# Refining a minibinder against bacterial catalase peroxidase

The target was a bacterial catalase peroxidase: MDATQQQTDVQSFAVLEPKADGFRNYYSAASGQPPLEMLVERATLLNLSVPEMTALMGGLRTLDINQGHSKEGVFTKKPGTLSNDFFVNLLDMSTKWQKSKVEGVYEGLDRKSGALRWTATPIDLIFGSHSELRAVSEIYGSEDGKAKFVNDFVAAWNKVMMSDRFDVKAI

The starting binder was: GEEEEELFEELIERSNEVIQRRVGEDEDISAEEFIRFRSRWFKGQDKKERRRALERLAYFAAIMDGDSDEEEVEEIIRRLWDLFQ

Backbone model:
């Protein structure tokens, strides 16, 4: 029954109302809000466009700015180097994505050999499957997309680092 | 205000030009180098302002991992802060 499934999905992805000063309070793990919704809301509060949010995520992944140097979403053989590898490897048709034994973790396997290439969170993979996010990912992962990716990543980084100055300016 | 914003925009433009030249020459930019390119115009900020800026970035990064508790954010902040040294 749709209503029963919808209620279960809502409980799994409980929505929290945005907060006016939420930059510091928004990060509470106790929120219960699904991580993708939290990411989109954070991007909105930081005045990031969808391309800027997308570029920021992919760049942070390849710069290895992950909690504990975790490997989920780090789709590069050169972690710690700025590149568009996240998008190139996310969209690589020779990679097969499937659920792993660990809840919330996906595996990217070489279709030919079955060898493990990458691990990912659901958030990472949405950038390769959601129609609007995938369109942006395809731009950044294209053969001539690296310059645009770097421009948009730098712009997004600057917005995040300078958010309070931009907020004052926007008033 | 307006003079400070003009200097800020000029520093961003200069940094962007360096980054784009490196990318156009197919040169790698490490996390340390990228942060150093960005830190020149932030070193005039007091510690509280720099920490608040790193907090914004760290919370975004923690959410990408599906967890944003305070301990994880603090770890990311410490790593970023060390890169500014």
């Amino acid at each position: 029954m749709d209503a029963t499934q919808q209620q279960t999905d809502v409980q799994s992805f409980a929505v929290l109302e945005p907060k006016a000063d939420g930059f510091r309070n928004y990060y509470s793990a106790a929120s219960g809000q699904p991580p993708l919704e939290m990411l989109v809301e954070r991007a909105t509060l930081l005045n990031l466009s969808v391309p800027e949010m997308t570029a920021l995520m992919g760049g942070l992944r390849t710069l290895d700015i992950n909690q504990g140097h975790s490997k989920e979403g780090v789709f590069t053989k050169k972690p710690g180097t700025l590149s568009n590898d996240f998008f190139v490897n996310l969209l690589d048709m020779s990679t097969k994505w499937q659920k792993s034994k660990v809840e919330g973790v996906y595996e990217g396997l070489d279709r030919k050999s079955g060898a493990l290439r990458w691990t990912a969170t659901p958030i990472d993979l949405i950038f390769g499957s959601h129609s609007e996010l995938r369109a942006v990912s395809e731009i950044y992962g294209s053969e001539d997309g690296k310059a645009k990716f770097v421009n948009d990543f730098v712009a997004a980084w600057n917005k995040v680092m300078m958010s309070d100055r931009f907020d004052v300016k926007a008033i | 205000g307006e003079e400070e914003e003009e200097l800020f925009e000029e520093l961003i433009e200069r940094s962007n030009e360096v980054i784009q030249r490196r990318v156009g020459e197919d040169e790698d930019i490490s996390a340390e180098e990228f942060i150093r390119f960005r830190s020149r115009w932030f070193k005039g900020q007091d510690k509280k302002e720099r920490r608040r800026a790193l907090e914004r970035l760290a919370y975004f990064a923690a959410i990408m991992d599906g967890d944003s508790d305070e301990e994880e954010v603090e770890e990311i902040i410490r790593r970023l802060w060390d890169l500014f040294q």

All structures and binding outcomes here were computed, and none has been checked by experiment.

## Trial 1

According to the model, Glu4Asn, Ala31Asp, Phe34Met and Glu55Leu together likely diminished binding greatly, so the starting binder remained the template, the best design so far. The variant could not be placed reliably. Originally, binder Glu4 paired with target Arg165, Ala31 sat against target Gly80, and Phe34 touched target Leu82, Phe153 and Trp157. Crowding a charge against Gly80 or losing the ring may have hurt.

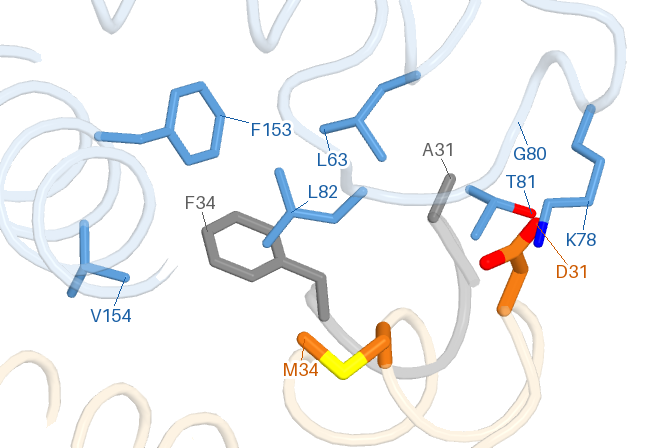
Ala31Asp and Phe34Met overlaid on the earlier pose near target Gly80, Leu82 and Phe153, with old side chains gray, new ones orange and target residues blue. Here and below, any dashes link polar atoms that lie close in one sampled model; only those that persist from model to model count as bonds in the text.

## Trial 2

Predicted binding by the Glu4Asp, Arg52Ala and Arg56Gln variant trailed the template's. Binder Arg56, on helix 3, had paired with target Asp164 and hydrogen-bonded to the target backbone at Val160 and Met161. The shorter, neutral glutamine bonded to target Arg42 instead. That looked costly, although binder Asp4 also lost the salt bridge to target Arg165.

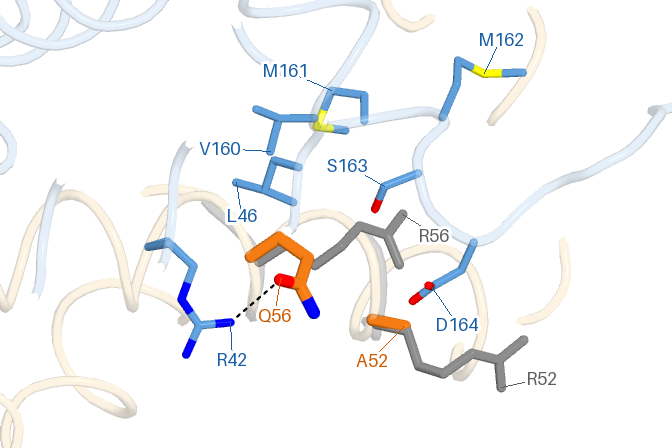
Arg56Gln and Arg52Ala near target Arg42, Val160, Met161 and Asp164.

## Trial 3

Gln20Met, Leu57Met and Phe84Tyr were evaluated together, giving a predicted tighter binder that became the template. On binder helix 1, Met20 settled against target Ala147, Val150 and Asn151, which glutamine had only grazed. Binder Met57 added target Leu56 to its hydrophobic neighbours, while Tyr84, with its added hydroxyl, hydrogen-bonded to target Trp157. Any of these could have contributed.

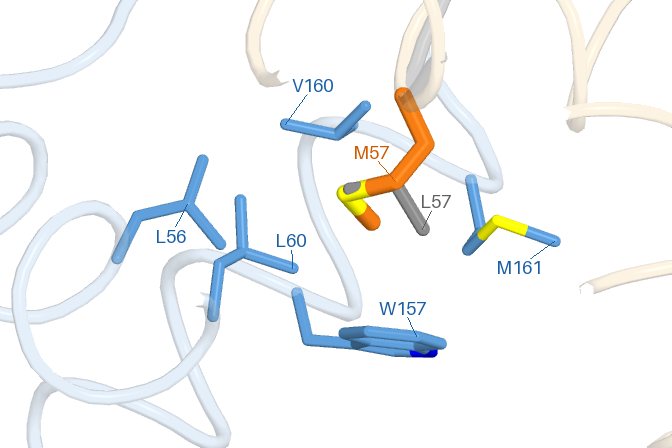
Leu57Met among target Leu56, Leu60, Trp157, Val160 and Met161.

## Trial 4

When Glu5Arg was introduced into helix 1, modelled binding held steady, and the template was kept. Glutamate had only brushed target Arg165, whereas arginine lay against target Phe166, apparently adding little.

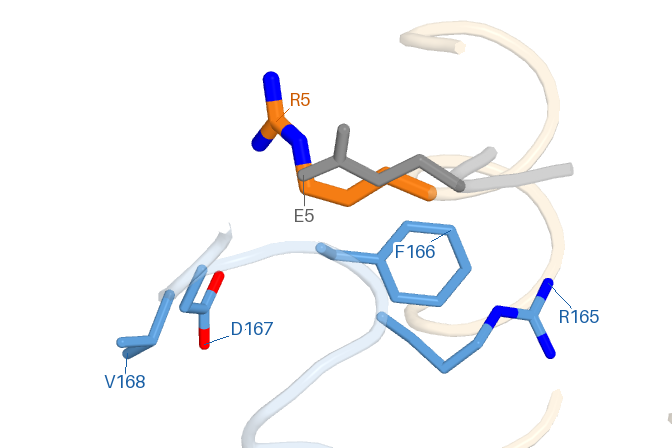
Glu5Arg near target Arg165 and Phe166.

## Trial 5

The Arg79Tyr replacement on helix 4 was neutral for predicted affinity and was not retained. Hydrogen bonds to the target backbone at Asp64 and Asn66 gave way to packing against target Gln67, and binder Glu75 lost its bond to target Gly68. This loop seemed to tolerate different kinds of contact.

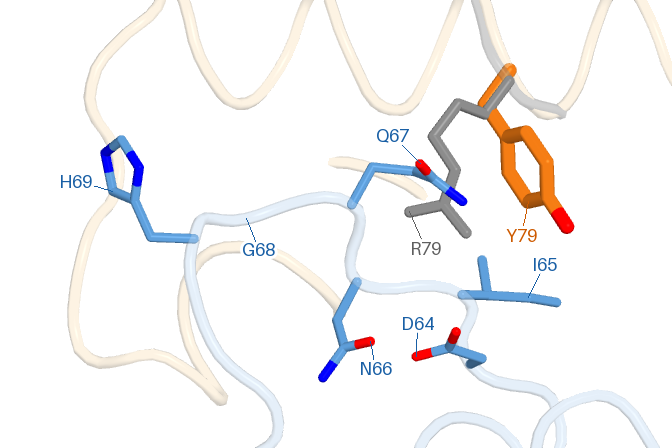
Arg79Tyr beside target Asp64, Asn66 and Gln67.

## Trial 6

With Ile35Leu applied to helix 2, binding was expected to stay flat, so the template stood. Both side chains rested on target Trp157, unsurprisingly for hydrophobic isomers.

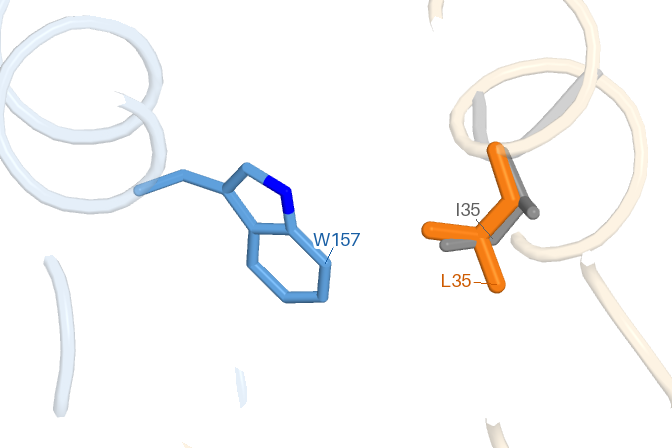
Ile35Leu beside target Trp157.

## Trial 7

The model suggested that Ile29Gln, Phe34Trp, Tyr59Arg and Asp65Thr diminished binding sharply relative to the template. The binder's first loop lost its backbone hydrogen bond from position 29 to target Leu82 and its salt bridge from Asp28 to target Lys78. Binder Arg59 left target Phe23 and Arg42, perhaps through charge repulsion, and Thr65 could not form a salt bridge with target Arg61. Binder Trp34 exchanged target Phe153 for Val154. No single loss could be blamed.

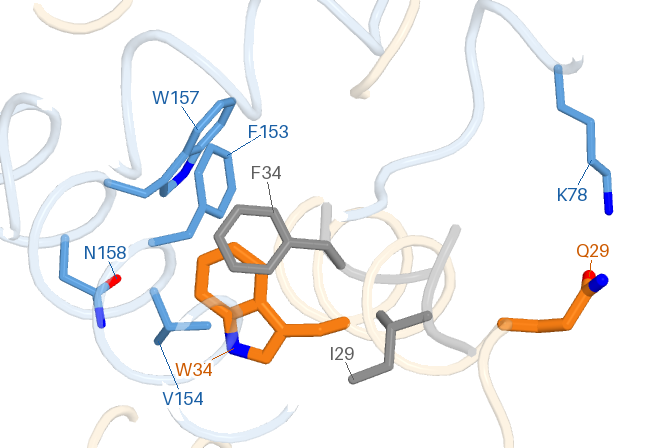
Phe34Trp and Ile29Gln near target Lys78, Phe153 and Trp157, with the old binder overlaid on the new pose.

## Trial 8

Computed binding by the Val23Ile, Asp69Tyr and Glu70Asp variant resembled that of the template, which stayed. The larger Ile23 on binder helix 1 reached target Lys146 as well as Val150, while binder position 70 lost a backbone hydrogen bond to target Tyr27. These changes were probably minor or cancelled out.

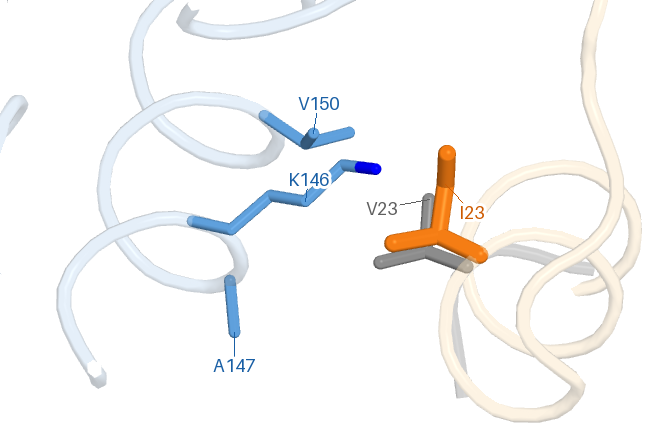
Val23Ile near target Lys146, Ala147 and Val150.

## Trial 9

Next came Val23Leu, Asp26Glu, Phe34Trp and Glu72Leu, yielding a predicted looser binder than the template. Binder Trp34 added contact with target Val154 while binder Ile19 lost it, hinting that the larger ring displaced a neighbour. Binder positions 26 and 72 also lost, respectively, a salt bridge to target Lys146 and a hydrogen bond to target Gln67.

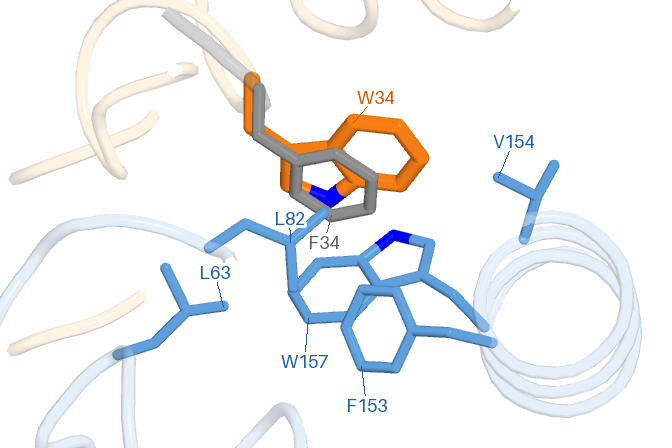
Phe34Trp near target Phe153, Val154 and Trp157.

## Trial 10

When Asp69Glu was introduced, predicted binding was essentially unchanged, and the template remained. This binder loop position had only skimmed target Tyr27, and the longer acid found no lasting partner.

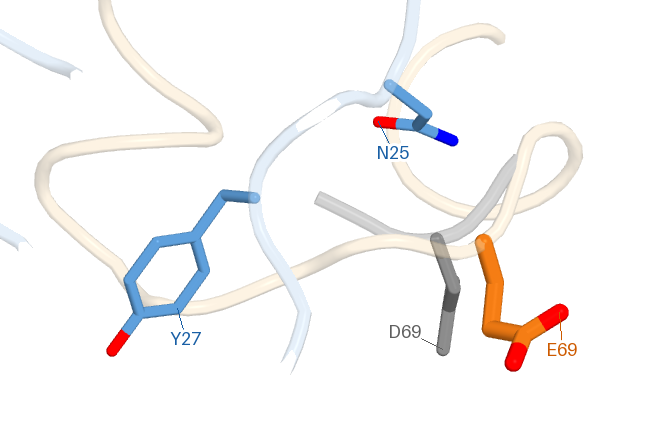
Asp69Glu near target Asn25 and Tyr27.

## Trial 11

The Asn16His, Phe37Leu, Tyr59Glu and Asp67Thr replacements enhanced predicted affinity and were carried forward. On binder helix 1, His16 hydrogen-bonded to target Asn151 and packed against target Val154 and Ala155, where asparagine had hardly engaged. Binder Glu59 supplied a complementary charge to target Arg42, while binder Leu37 and Thr67 had no stable target contacts. Positions 16 and 59 were plausible contributors, but this trial could not separate them.

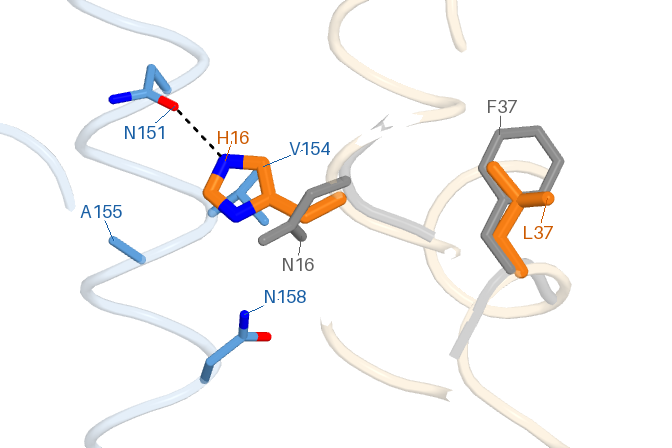
Asn16His and Phe37Leu with target Asn151, Val154 and Ala155.

## Trial 12

With Glu59Ala applied to helix 3, binding was expected to stay level, and the template kept glutamate. Alanine still touched target Arg42 without the salt bridge, suggesting that this charge pair was dispensable.

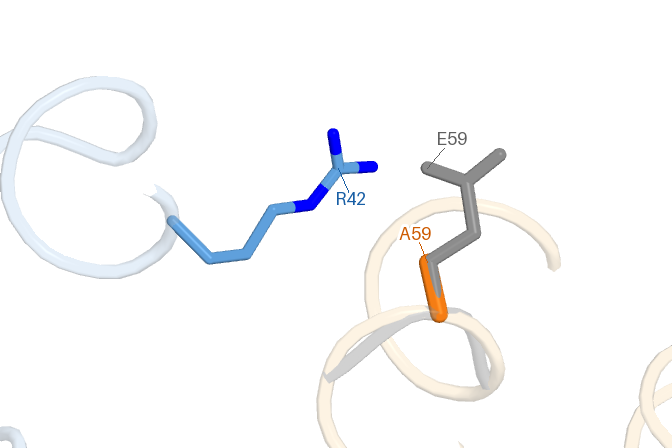
Glu59Ala beside target Arg42.

## Trial 13

By the model's account, Ile35Phe likely enhanced binding, and it entered the template. The ring on binder helix 2 retained target Trp157 and also reached target Ile65. Binder Leu80 gained contact with Trp157, although some packing was lost elsewhere. Since leucine had made no difference here, the extra reach or flat shape of phenylalanine probably mattered more than hydrophobicity alone.

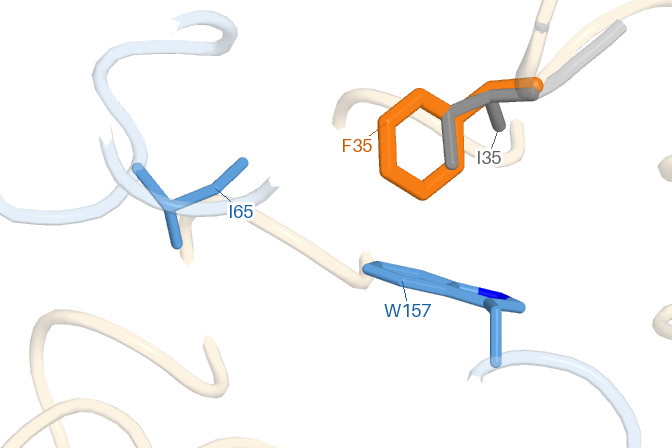
Ile35Phe with target Ile65 and Trp157.

## Trial 14

Modelled binding by the Ile29Ser, Glu55Lys, Arg56Tyr and Glu75Leu variant fell far behind the template's. Binder Tyr56 still lay against target Leu46 and Ser163 but lacked arginine's hydrogen bonds to the target backbone. Binder Ser29 lost the backbone bond to target Leu82, and the binder shifted on the target. Those polar anchors may have been holding it in register.

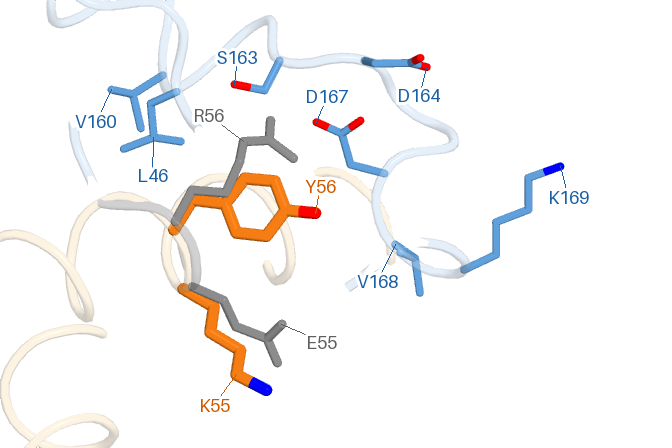
Arg56Tyr and Glu55Lys near target Leu46, Val160 and Ser163.

## Trial 15

Ala31Val was tested alone and was predicted to bind about as tightly as the template, which was retained. On binder helix 2, valine preserved the backbone bond to target Gly80 and reached target Leu63. Lost packing elsewhere, including binder Leu80 against target Trp157, may have offset that gain.

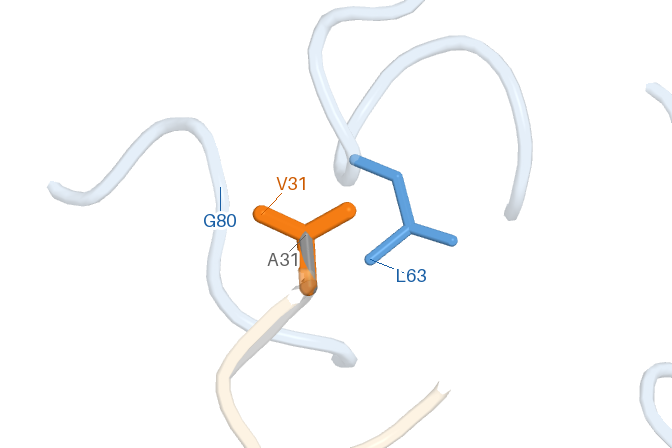
Ala31Val beside target Leu63 and Gly80.

## Trial 16

When Phe34Ala, Arg38Phe, Glu49Arg and Glu71Gln were introduced into the template, predicted binding declined steeply. Binder Ala34 no longer reached target Phe153 and Trp157, probably leaving a cavity. Binder Phe38 gained packing but lost the hydrogen bond to target Asn158, and the charge reversal at binder position 49 broke a salt bridge to target Arg165. Each could have contributed.

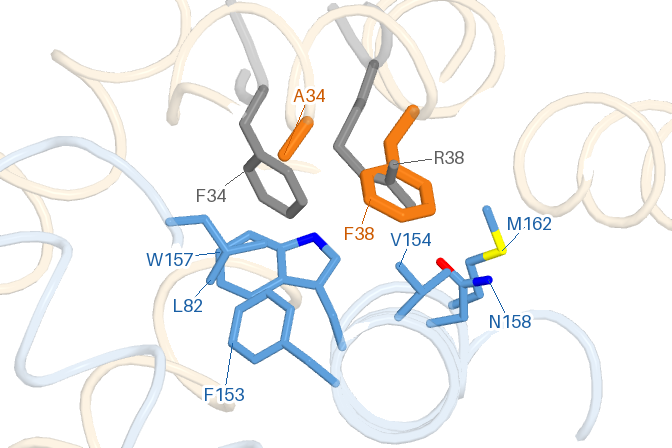
Arg38Phe and Phe34Ala near target Phe153, Trp157 and Asn158.

## Trial 17

The Ala53Gly, Ala61Ile and Glu72Asp replacements were neutral for computed affinity and were not kept. On binder helix 3, Gly53 largely gave up target Met161, while Ile61 gained target Leu60 and Ile65. Binder Asp72 hydrogen-bonded to target Gln67, but binder Leu80 lost its packing. Gains and losses may have balanced.

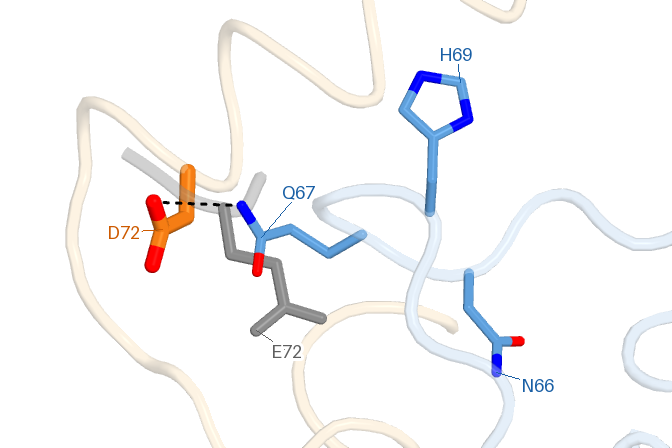
Glu72Asp near target Asn66, Gln67 and His69.

## The resulting design

The best design came from trial 13 and was predicted to bind far better than the start, with a confidently modelled interface. It carried Asn16His, Gln20Met, Ile35Phe, Phe37Leu, Leu57Met, Tyr59Glu, Asp67Thr and Phe84Tyr.

Its sequence was: GEEEEELFEELIERSHEVIMRRVGEDEDISAEEFFRLRSRWFKGQDKKERRRALERMAEFAAIMDGTSDEEEVEEIIRRLWDLYQ

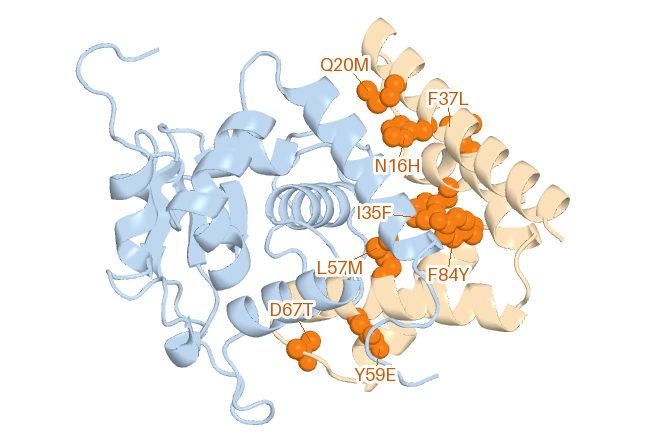
The final complex, with the target pale blue, the binder pale orange and side chains that differ from the start as orange spheres.

## What this target wants

The predictions favored hydrophobic coverage around target Trp157 and Met161, supplied by binder Phe34, Phe35, Met57 and Tyr84. Only Phe35 was shown to help as a lone replacement. Binder His16 and Met20, both from improved variants, suggested a preference for side chains long enough to meet the target helix around Asn151. Binder Phe60, Ile63 and Met64 provided further packing but were never varied.

The favored designs also kept polar anchors: binder Arg56 against the target backbone, Arg38 against target Asn158, Asp65 against target Arg61, and backbone bonds from binder positions 29 and 31 to target Leu82 and Gly80. The predictions disfavored replacing binder Phe34 or Arg56, or making Ile29 polar, although those changes always came with others. Lone replacements at binder positions 5, 59, 69 and 79 made little predicted difference.